# Lab Notebook: Reworking a Nanobody Against Hydroxymethylbilane Synthase

Target, hydroxymethylbilane synthase from Pentapetalae (possibly one domain of it): MNYGKLPSFINHEETRLAIACERAFLEKLNGSCRTPIAGYACKDKDGNCMFKGLVASPDGTRVLETSRKGSYDFEDMVSMGRDAGEKLLSRAGPGFFDS

Starting binder, a nanobody, numbered like the target straight along the chain: QVQLQESGGGLVQPGGSLRLSCAASGSDDPILLMGWYRQVPGKERELVATITLYGLPNFADSARGRFTISRGNAKNTVYLQMNNLKPEDTAVYYCWSLSSEHTSRGTWGQGTQVTVSS

A model of the two together, with the target as the first chain:
């Protein structure tokens, strides 16, 4: 934690944007389902956003995942989260959430 | 490999409270999700609550309003505060986690018994 003021300020904004991306992902999957859901957005070495979205079956034994990469800004990251959520919902099918 | 160590289970009267703890070790990767399942003998395990790396909780209907979930400052510990306990909450409670690098299935703790009876 010795990065100085500018890195700390940037890290705060990075976290806010990461949470926005993850919330967008969760909103697509978190309708009436009660299943483990996690999103993880981070900045890569080139300054881009890397996002990993995961959903597990209710019994915790099966996991679906998808990844996205895009610009590290609010609009692209919210779109990225939504798109990842829609993808996993489509892949899950009707039986995934009933176990 | 992530290893999970649970504690805090026990015997409590209806209406009482317990706090479960789970510590994760052996991981160099972020633990993206931590949470709790419970299992009554002869029934399947059921989700109780989860919490994401950034602190977003999710609860099963049976737990909502009575339980809270939190992660410790280092993000490798999860706590389940269980209030207004009912006999129906009697079960073995298992810590569960999902790391960023082992995404095909989660990791399970050994379980801790919670018994709610008068």
């Amino acid at each position: 934690m010795n990065y100085g003021k500018l890195p700390s300020f940037i890290n705060h904004e990075e976290t806010r944007l990461a949470i926005a991306c993850e919330r967008a992902f969760l909103e697509k999957l978190n309708g009436s389902c009660r299943t483990p859901i996690a999103g993880y957005a981070c900045k890569d070495k080139d300054g881009n956003c890397m996002f990993k979205g995961l959903v597990a079956s209710p019994d915790g034994t099966r996991v679906l995942e998808t990844s996205r990469k895009g610009s590290y800004d609010f609009e692209d990251m919210v779109s990225m989260g939504r798109d990842a959520g829609e993808k996993l919902l489509s892949r899950a099918g009707p039986g995934f959430f009933d176990s | 490999q992530v290893q999970l160590q649970e504690s805090g289970g026990g015997l409590v009267q209806p209406g009482g409270s317990l706090r479960l703890s789970c510590a994760a070790s052996g991981s160099d990767d972020p633990i993206l999700l931590m949470g709790w399942y419970r299992q009554v003998p002869g029934k399947e395990r059921e989700l109780v609550a989860t919490i994401t790396l950034y602190g977003l909780p999710n609860f099963a209907d049976s737990a909502r309003g009575r339980f809270t979930i939190s992660r410790g400052n280092a993000k490798n510990t999860v706590y389940l505060q269980m209030n207004n306990l009912k006999p129906e909450d009697t079960a073995v409670y298992y810590c569960w986690s999902l790391s960023s690098e082992h995404t095909s299935r989660g990791t399970w703790g050994q379980g801790t018994q919670v018994t709610v009876s008068s």

Every structure here is computed, and every binding effect reported is a computational prediction, not a measurement.

## CDR2 and the end of CDR3

The first variant carries two CDR2 replacements, threonine 50 to methionine and asparagine 58 to tyrosine. In the parent, Thr50 rests on the target's Pro36, while Asn58 only comes near the target's Asn30 and Thr35. Scoring the pair suggests poorer binding to the target, so the parent stays as it was. Met50 still sits on Pro36 and Tyr58 now lies against the target's Arg34, but the binder's Leu47 loses Pro36 and its Tyr54 loses Thr15. The added bulk may disturb neighbors that were already well placed.

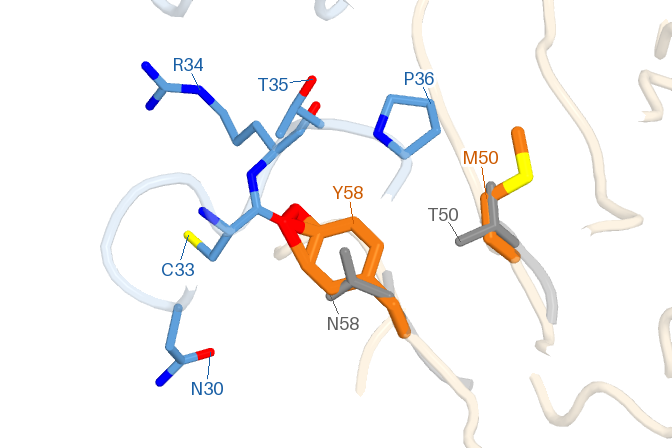
Close-up of asparagine 58 to tyrosine and threonine 50 to methionine, with the old side chains gray, the new ones orange and the target's Asn30, Cys33, Arg34, Thr35 and Pro36 blue. These views use one predicted model apiece and draw its polar contacts as dashes; the description keeps to bonds found in a majority of the models.

The next variant pairs asparagine 58 to isoleucine with glycine 106 to isoleucine in CDR3. Asn58 has only its loose contact with the target's Asn30 and Thr35, and Gly106 merely comes near the target's Gly60. Engineered into the running best, the two mutations are predicted to tighten binding to the target, and both are carried forward. Ile58 packs on the target's Ile37, and Ile106 reaches Thr61 and Val63. Extra nonpolar surface is the likely reason, though the two contributions cannot be separated here. The backbone hydrogen bond from Ser100 to the target's Lys52 is lost along the way.

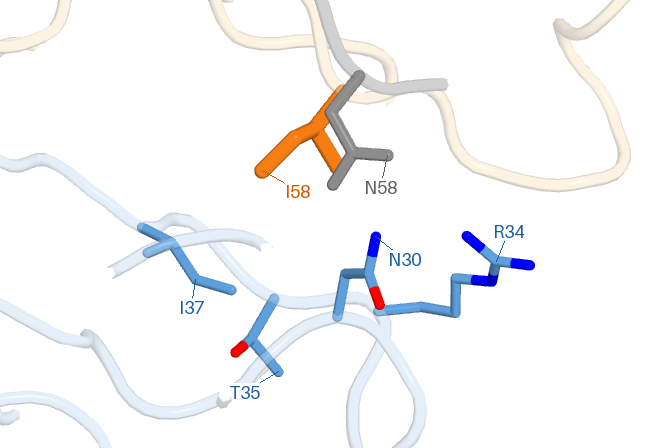
Close-up of asparagine 58 to isoleucine, with the target's Asn30, Arg34, Thr35 and Ile37.

## Facing the target's Glu22 and Glu65

This variant makes tyrosine 54 to arginine in CDR2 and serine 104 to alanine in CDR3. Tyr54 packs on the target's Thr15, Ala18, Ile19, Glu22 and Tyr40 and hydrogen-bonds to the backbone of Ala41; Ser104 hydrogen-bonds to the target's Glu65. The variant is predicted to gain affinity for the target, and Arg54 and Ala104 join the parent. Arg54 touches fewer residues but forms a salt bridge with Glu22 and keeps the Ala41 bond. Ala104 packs on Val63 and Glu65 and bonds to Glu65 through its backbone. Opposite charges meeting at Glu22 probably help, though Ala104 may contribute too.

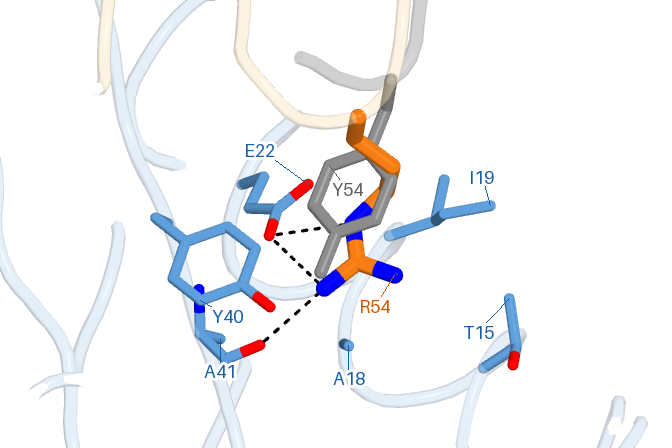
Close-up of tyrosine 54 to arginine, with the target's Thr15, Ala18, Ile19, Glu22, Tyr40 and Ala41.

Next come isoleucine 58 to asparagine, a return to the starting residue, and histidine 102 to lysine in CDR3. In this parent Ile58 only grazes the target's Ile37, and His102 has no steady contact. Together the replacements are predicted to make binding no different, and the parent is kept. Asn58 hydrogen-bonds to the backbone of the target's Cys33, and Lys102 comes near Glu65 without settling there. A polar contact may simply stand in for a weak nonpolar one.

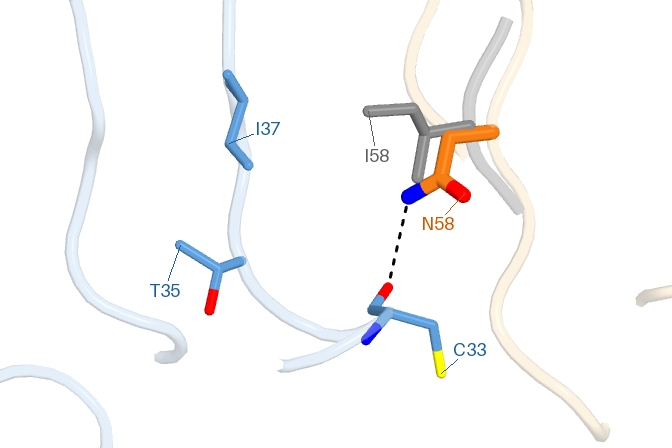
Close-up of isoleucine 58 to asparagine, with the target's Cys33, Thr35 and Ile37.

Here arginine 54 goes back to tyrosine, alongside threonine 103 to tryptophan in CDR3. Arg54 holds the salt bridge with the target's Glu22, packs on Ile19 and Tyr40, and bonds to the Ala41 backbone; Thr103 hydrogen-bonds to Glu65. From what the model says, the pair likely diminishes binding, and the parent is unchanged. Tyr54 recovers a contact with Ala18 and keeps the Ala41 bond but has no charge to offer Glu22. Trp103 only skims Glu65. Both positions lose a polar interaction with an acidic residue, which may explain the drop.

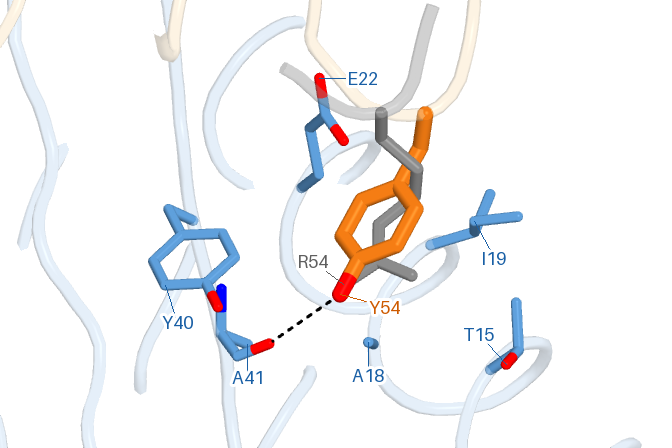
Close-up of arginine 54 to tyrosine, with the target's Thr15, Ala18, Ile19, Glu22, Tyr40 and Ala41.

The following variant combines threonine 52 to valine in CDR2 with alanine 104 to lysine. Thr52 packs on the target's Ala38; Ala104 packs on Val63 and Glu65 and makes its backbone hydrogen bond to Glu65. Scoring the pair suggests much poorer binding to the target, and neither replacement is kept. The binder shifts on the target, Lys104 finds no steady contact, and Arg54 loses its packing on Ile19 and Glu22. Lysine's charge should suit Glu65, so its greater size at a close-packed spot is the likelier problem, but Val52 cannot be ruled out.

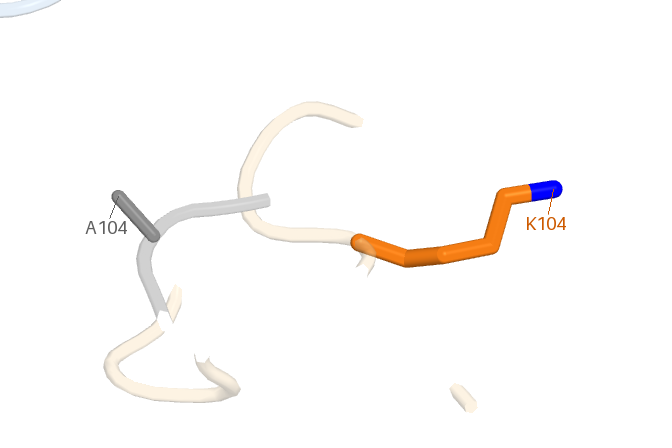
Close-up of alanine 104 to lysine, with the old binder laid onto the new pose and no target residue close enough to be drawn.

## Between the target's Tyr40 and Lys52

This variant makes leucine 32 to isoleucine in CDR1 and isoleucine 106 to glycine. Leu32 packs on the target's Tyr40, Lys52 and Leu54, and Ile106 on Thr61, Arg62 and Val63. Engineered into the running best, the two mutations are predicted to loosen binding to the target, and the parent stands. Ile32 keeps Tyr40 and Leu54, whereas Gly106 is left only near Gly60. Ser100 also loses its hydrogen bonds to Lys52 and Glu65. The missing side chain at 106 is the larger visible change, so it is the likelier cause.

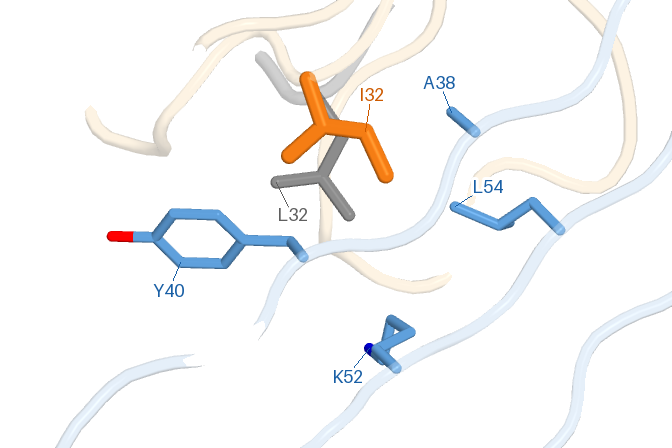
Close-up of leucine 32 to isoleucine, with the target's Ala38, Tyr40, Lys52 and Leu54.

Two trims come next: threonine 50 to serine and alanine 104 to glycine. Thr50 packs on the target's Pro36, and Ala104 on Val63 and Glu65, with its backbone bond to Glu65. The variant is predicted to lose affinity for the target, so the parent remains. Ser50 hardly reaches Pro36 and Gly104 has no steady contact, while Ser100 again loses its bonds to Lys52 and Glu65. Each trim removes a methyl group's worth of nonpolar surface, which may matter at either site.

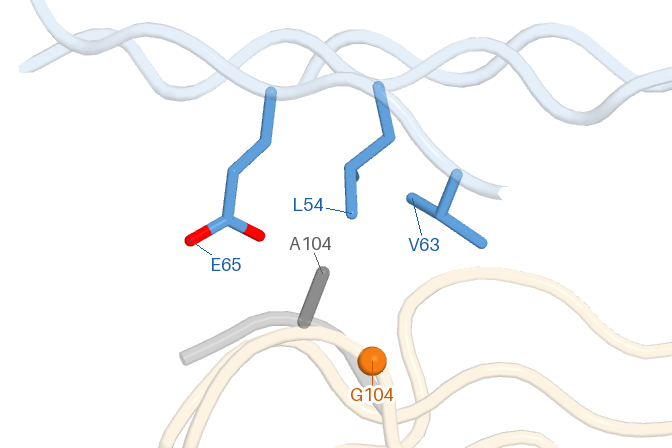
Close-up of alanine 104 to glycine, with the target's Leu54, Val63 and Glu65.

Leucine 53 to tyrosine in CDR2 is then tried with serine 100 to glycine in CDR3. Leu53 packs on the target's Tyr40, and Ser100 hydrogen-bonds to Lys52 and Glu65. The two replacements are predicted to make binding no different, and the parent is retained. Tyr53 still packs on Tyr40, one aromatic ring replacing an aliphatic side chain against another ring. Gly100 bonds to Lys52 through its backbone, as does the neighboring Glu101, but Thr103 and Ala104 lose their bonds to Glu65. These gains and losses may roughly cancel.

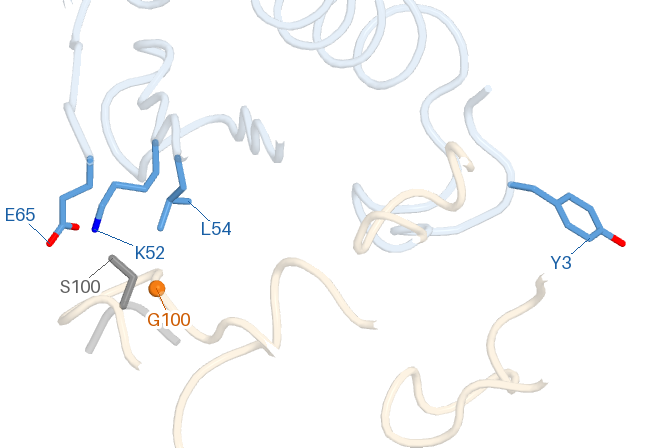
Close-up of serine 100 to glycine, with the target's Tyr3, Lys52, Leu54 and Glu65.

## Around the target's Leu54 and Val63

This variant holds three replacements: threonine 52 to aspartate, leucine 98 to isoleucine and serine 100 to tyrosine. Thr52 packs on the target's Ala38, Leu98 on Leu54 and Val63, and Ser100 hydrogen-bonds to Lys52 and Glu65. From what the model says, the trio likely enhances binding, and all three enter the parent. Tyr100 packs on Lys52, Glu65 and Thr66, and its side chain bonds to the backbone of Thr66. Glu101 gains a salt bridge with Lys52. Ile98 keeps the old contacts and Asp52 barely meets Ala38, so Tyr100's larger surface is the most visible reason, though not an isolated one.

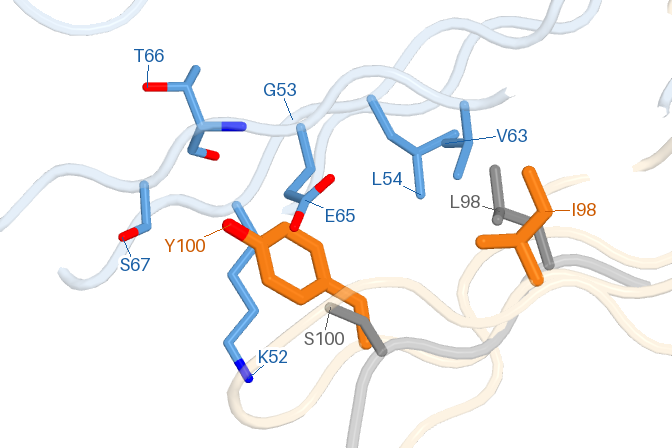
Close-up of serine 100 to tyrosine and leucine 98 to isoleucine, with the target's Lys52, Gly53, Leu54, Val63, Glu65, Thr66 and Ser67.

Three positions change again: leucine 32 to valine, leucine 33 to valine and tryptophan 96 to proline. Leu32 packs on the target's Tyr40 and Leu54; Leu33 on Pro36, Ile37, Ala38 and Leu54; Trp96 on Pro36, Ala56 and Gly60, with a side-chain bond to the Gly60 backbone. Scoring the trio suggests much poorer binding to the target, and the parent is untouched. Val32 only nears Ala38 and Leu54, Val33 keeps Leu54 alone, and Pro96 has no steady contact. Smaller side chains probably leave much of the nonpolar surface uncovered.

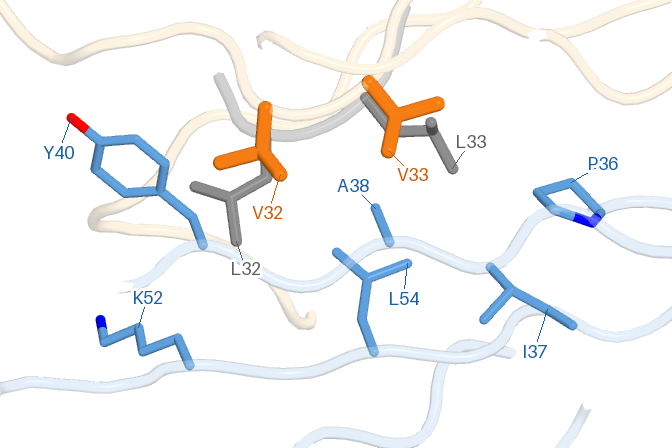
Close-up of leucine 33 to valine and leucine 32 to valine, with the target's Pro36, Ile37, Ala38, Tyr40, Lys52 and Leu54.

The next variant returns isoleucine 98 to leucine and isoleucine 106 to glycine. Ile98 packs on the target's Leu54 and Val63; Ile106 covers Thr61, Arg62 and Val63. Engineered into the running best, the pair is predicted to loosen binding to the target, and the parent holds. Leu98 makes the same contacts as Ile98, but Gly106 makes none that last. Arg54, some distance along the interface, also loses Glu22, Tyr40 and Ala41. Lost nonpolar cover at 106 is the likelier reason; the contacts do not explain the change at Arg54.

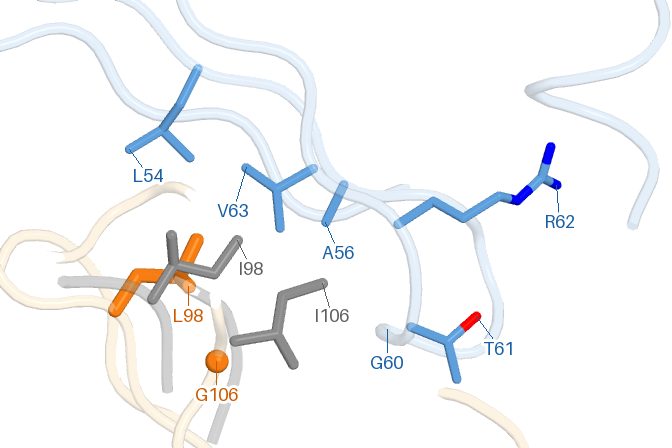
Close-up of isoleucine 98 to leucine and isoleucine 106 to glycine, with the target's Leu54, Ala56, Gly60, Thr61, Arg62 and Val63.

## Where CDR1 and CDR3 meet the target

Leucine 33 to arginine is paired with tyrosine 100 to histidine. Leu33 packs on the target's Pro36, Ile37, Ala38 and Leu54. Tyr100 packs on Lys52, Glu65 and Thr66, bonds to Lys52 through its backbone and to the Thr66 backbone through its side chain. The variant is predicted to lose a great deal of affinity for the target, and the parent is kept. The binder adopts a different pose: Arg33 only nears Glu22, Ala38 and Gly39, and His100 retains Lys52 alone. A charged side chain probably fits poorly where Leu33 met mostly nonpolar neighbors.

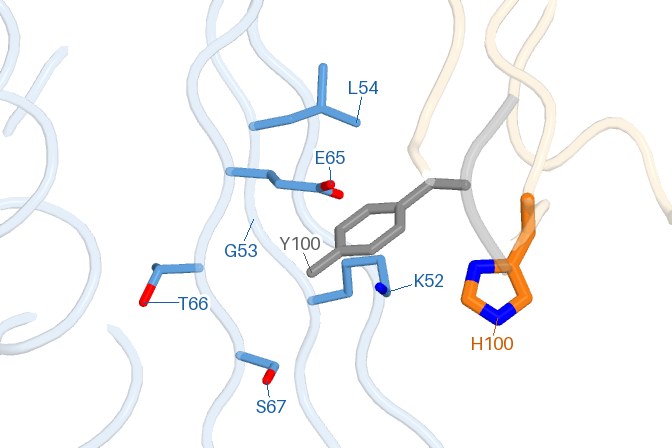
Close-up of tyrosine 100 to histidine, with the target's Lys52, Gly53, Leu54, Glu65, Thr66 and Ser67.

Now leucine 32 becomes glutamate and arginine 54 becomes serine. Leu32 packs on the target's Tyr40 and Leu54; Arg54 has its salt bridge with Glu22, its packing on Ile19 and Tyr40 and its bond to the Ala41 backbone. Together the replacements are predicted to make binding much weaker, and neither is adopted. Glu32 does form a salt bridge with Lys52, but Ser54 touches nothing steadily, and Tyr100 loses its contacts with Thr66. One new charge pair probably cannot repay the loss of another along with nonpolar packing.

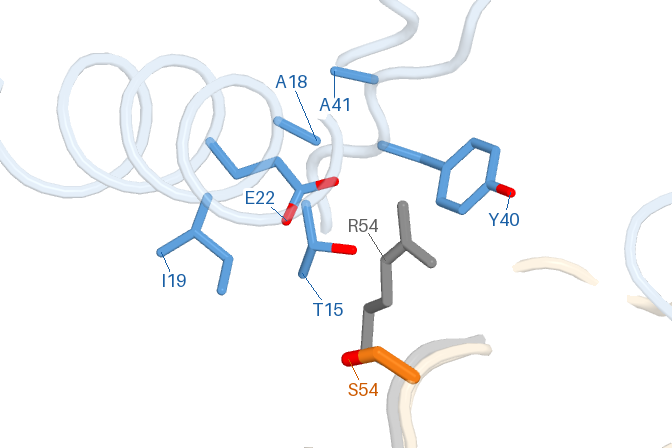
Close-up of arginine 54 to serine, with the target's Thr15, Ala18, Ile19, Glu22, Tyr40 and Ala41.

A triple variant brings leucine 33 to aspartate, tryptophan 96 to serine and tyrosine 100 to histidine. The parent's residues cover, in turn, the target's Pro36 to Ala38 with Leu54; Pro36, Ala56 and Gly60; and Lys52, Glu65 and Thr66. From what the model says, the trio likely diminishes binding severely, and the parent carries on. The model does not settle on one placement, so no new contacts can be read. Polar or charged residues replacing two large nonpolar ones is a plausible cause.

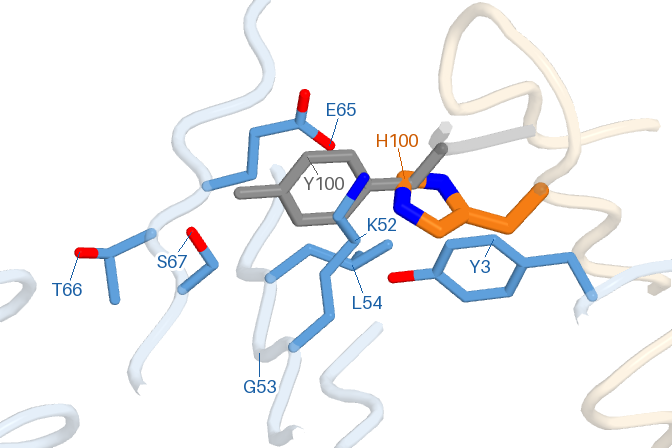
Close-up of tyrosine 100 to histidine, with the target's Tyr3, Lys52, Gly53, Leu54, Glu65, Thr66 and Ser67.

Tryptophan 96 to alanine is then combined with tyrosine 100 to histidine. Trp96 packs on the target's Pro36, Ala56 and Gly60 and bonds to the Gly60 backbone; Tyr100 has the contacts with Lys52, Glu65 and Thr66 described above. Scoring the pair suggests poorer binding to the target, and the parent stays. His100 keeps those three neighbors and adds a hydrogen bond to Glu65, whereas Ala96 has no steady contact and Tyr37 loses its bonds to the backbones of Pro58 and Gly60. The lost aromatic surface at 96 therefore looks the likelier cause.

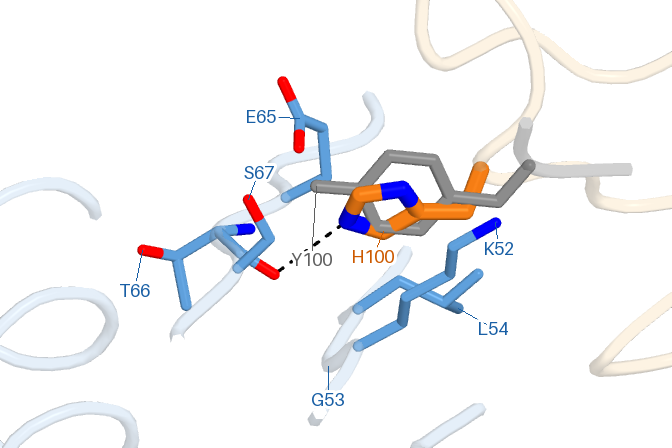
Close-up of tyrosine 100 to histidine, with the target's Lys52, Gly53, Leu54, Glu65, Thr66 and Ser67.

## The outer side of CDR2

This variant makes isoleucine 58 to tryptophan and phenylalanine 59 to leucine. Ile58 lies loosely near the target's Cys33, Thr35, Pro36 and Ile37, and Phe59 near Cys33. Engineered into the running best, the two mutations are predicted to preserve binding to the target, and the parent is left alone. Trp58 packs on Arg34, Leu59 touches nothing steadily, and Thr50 loses Pro36. The new aromatic contact may offset that loss.

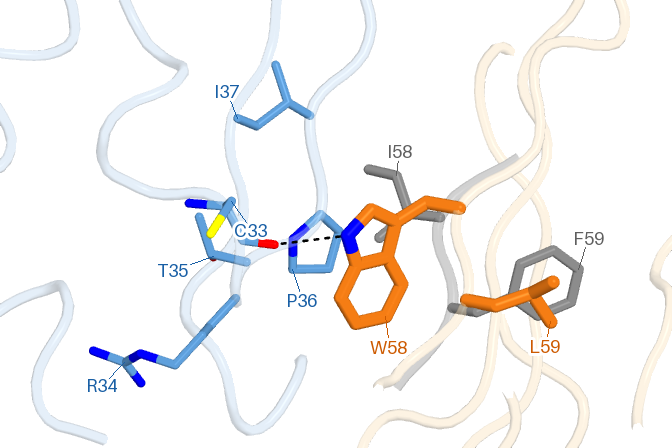
Close-up of isoleucine 58 to tryptophan and phenylalanine 59 to leucine, with the target's Cys33, Arg34, Thr35, Pro36 and Ile37.

Arginine 54 to histidine is tested with isoleucine 58 to serine. Arg54 has its salt bridge with the target's Glu22, its packing on Ile19 and Tyr40 and its Ala41 backbone bond; Ile58 has only loose contacts. The variant is predicted to lose affinity for the target, and the parent does not change. His54 keeps Ile19 and a hydrogen bond to Glu22 but loses Tyr40 and Ala41, and Ser58 makes no steady contact. Histidine's shorter reach and weaker positive charge probably serve Glu22 less well.

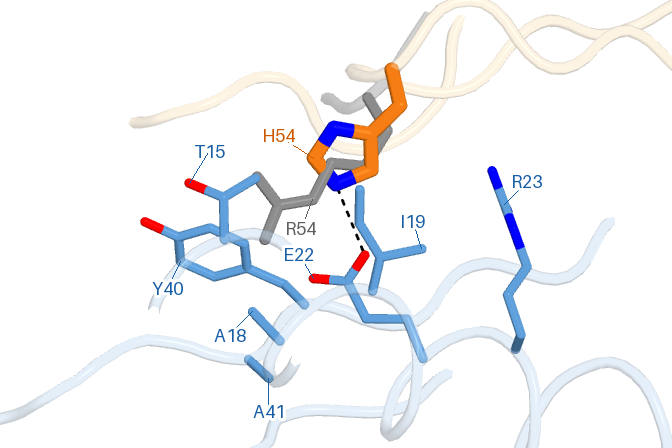
Close-up of arginine 54 to histidine, with the target's Thr15, Ala18, Ile19, Glu22, Arg23, Tyr40 and Ala41.

## The best design

The best design is the parent as it now stands, with Asp52, Arg54, Ile58, Ile98, Tyr100, Ala104 and Ile106 replacing the starting residues. It is predicted to bind far better than the starting nanobody.

Final binder: QVQLQESGGGLVQPGGSLRLSCAASGSDDPILLMGWYRQVPGKERELVATIDLRGLPIFADSARGRFTISRGNAKNTVYLQMNNLKPEDTAVYYCWSISYEHTARITWGQGTQVTVSS

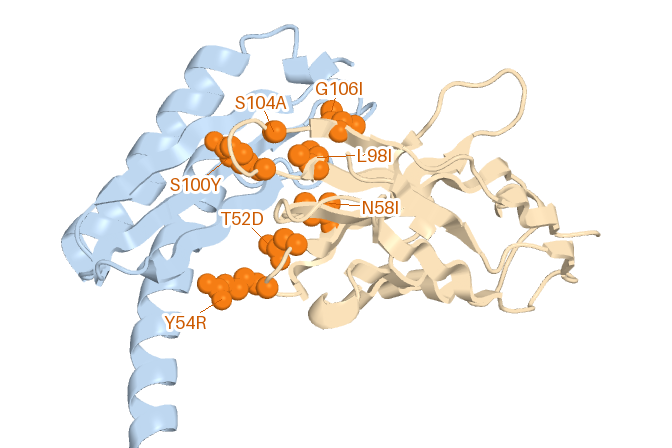
The whole final complex, with the target pale blue, the binder pale orange and the side chains that differ from the start shown as orange spheres.

## What this target wants from a binder

The predictions favor a nonpolar center flanked by well-placed charges. Leu32 and Leu33 cover the target's Pro36, Ala38, Tyr40 and Leu54, and every variant altering either is predicted to be worse, always with another change present. Leucine is the safest choice at both, and charge at 33 looks especially risky. Trp96 should stay large and aromatic against Pro36, Ala56 and Gly60.

At 106, isoleucine is favored over glycine: gaining it accompanies an improvement, and both variants that remove it do worse. Position 98 accepts leucine or isoleucine with the same contacts. Position 104 seems to want something as small as alanine but no smaller, near Val63 and Glu65.

Arg54 suits the acidic Glu22, and tyrosine, serine and histidine there all appear in weaker variants. Tyr100 suits the stretch of Lys52, Glu65 and Thr66; histidine there is never tested alone, so its own cost is unclear. Glu101 pairs with Lys52 and is worth keeping, though it is untested.

Position 58 is forgiving, with isoleucine, asparagine and tryptophan predicted to be similar in the later parents, and Leu53 can apparently become tyrosine. Thr50 is best left alone, on thin evidence, and the benefit of Asp52 is unresolved. Above all, avoid trimming the nonpolar center or placing charge within it.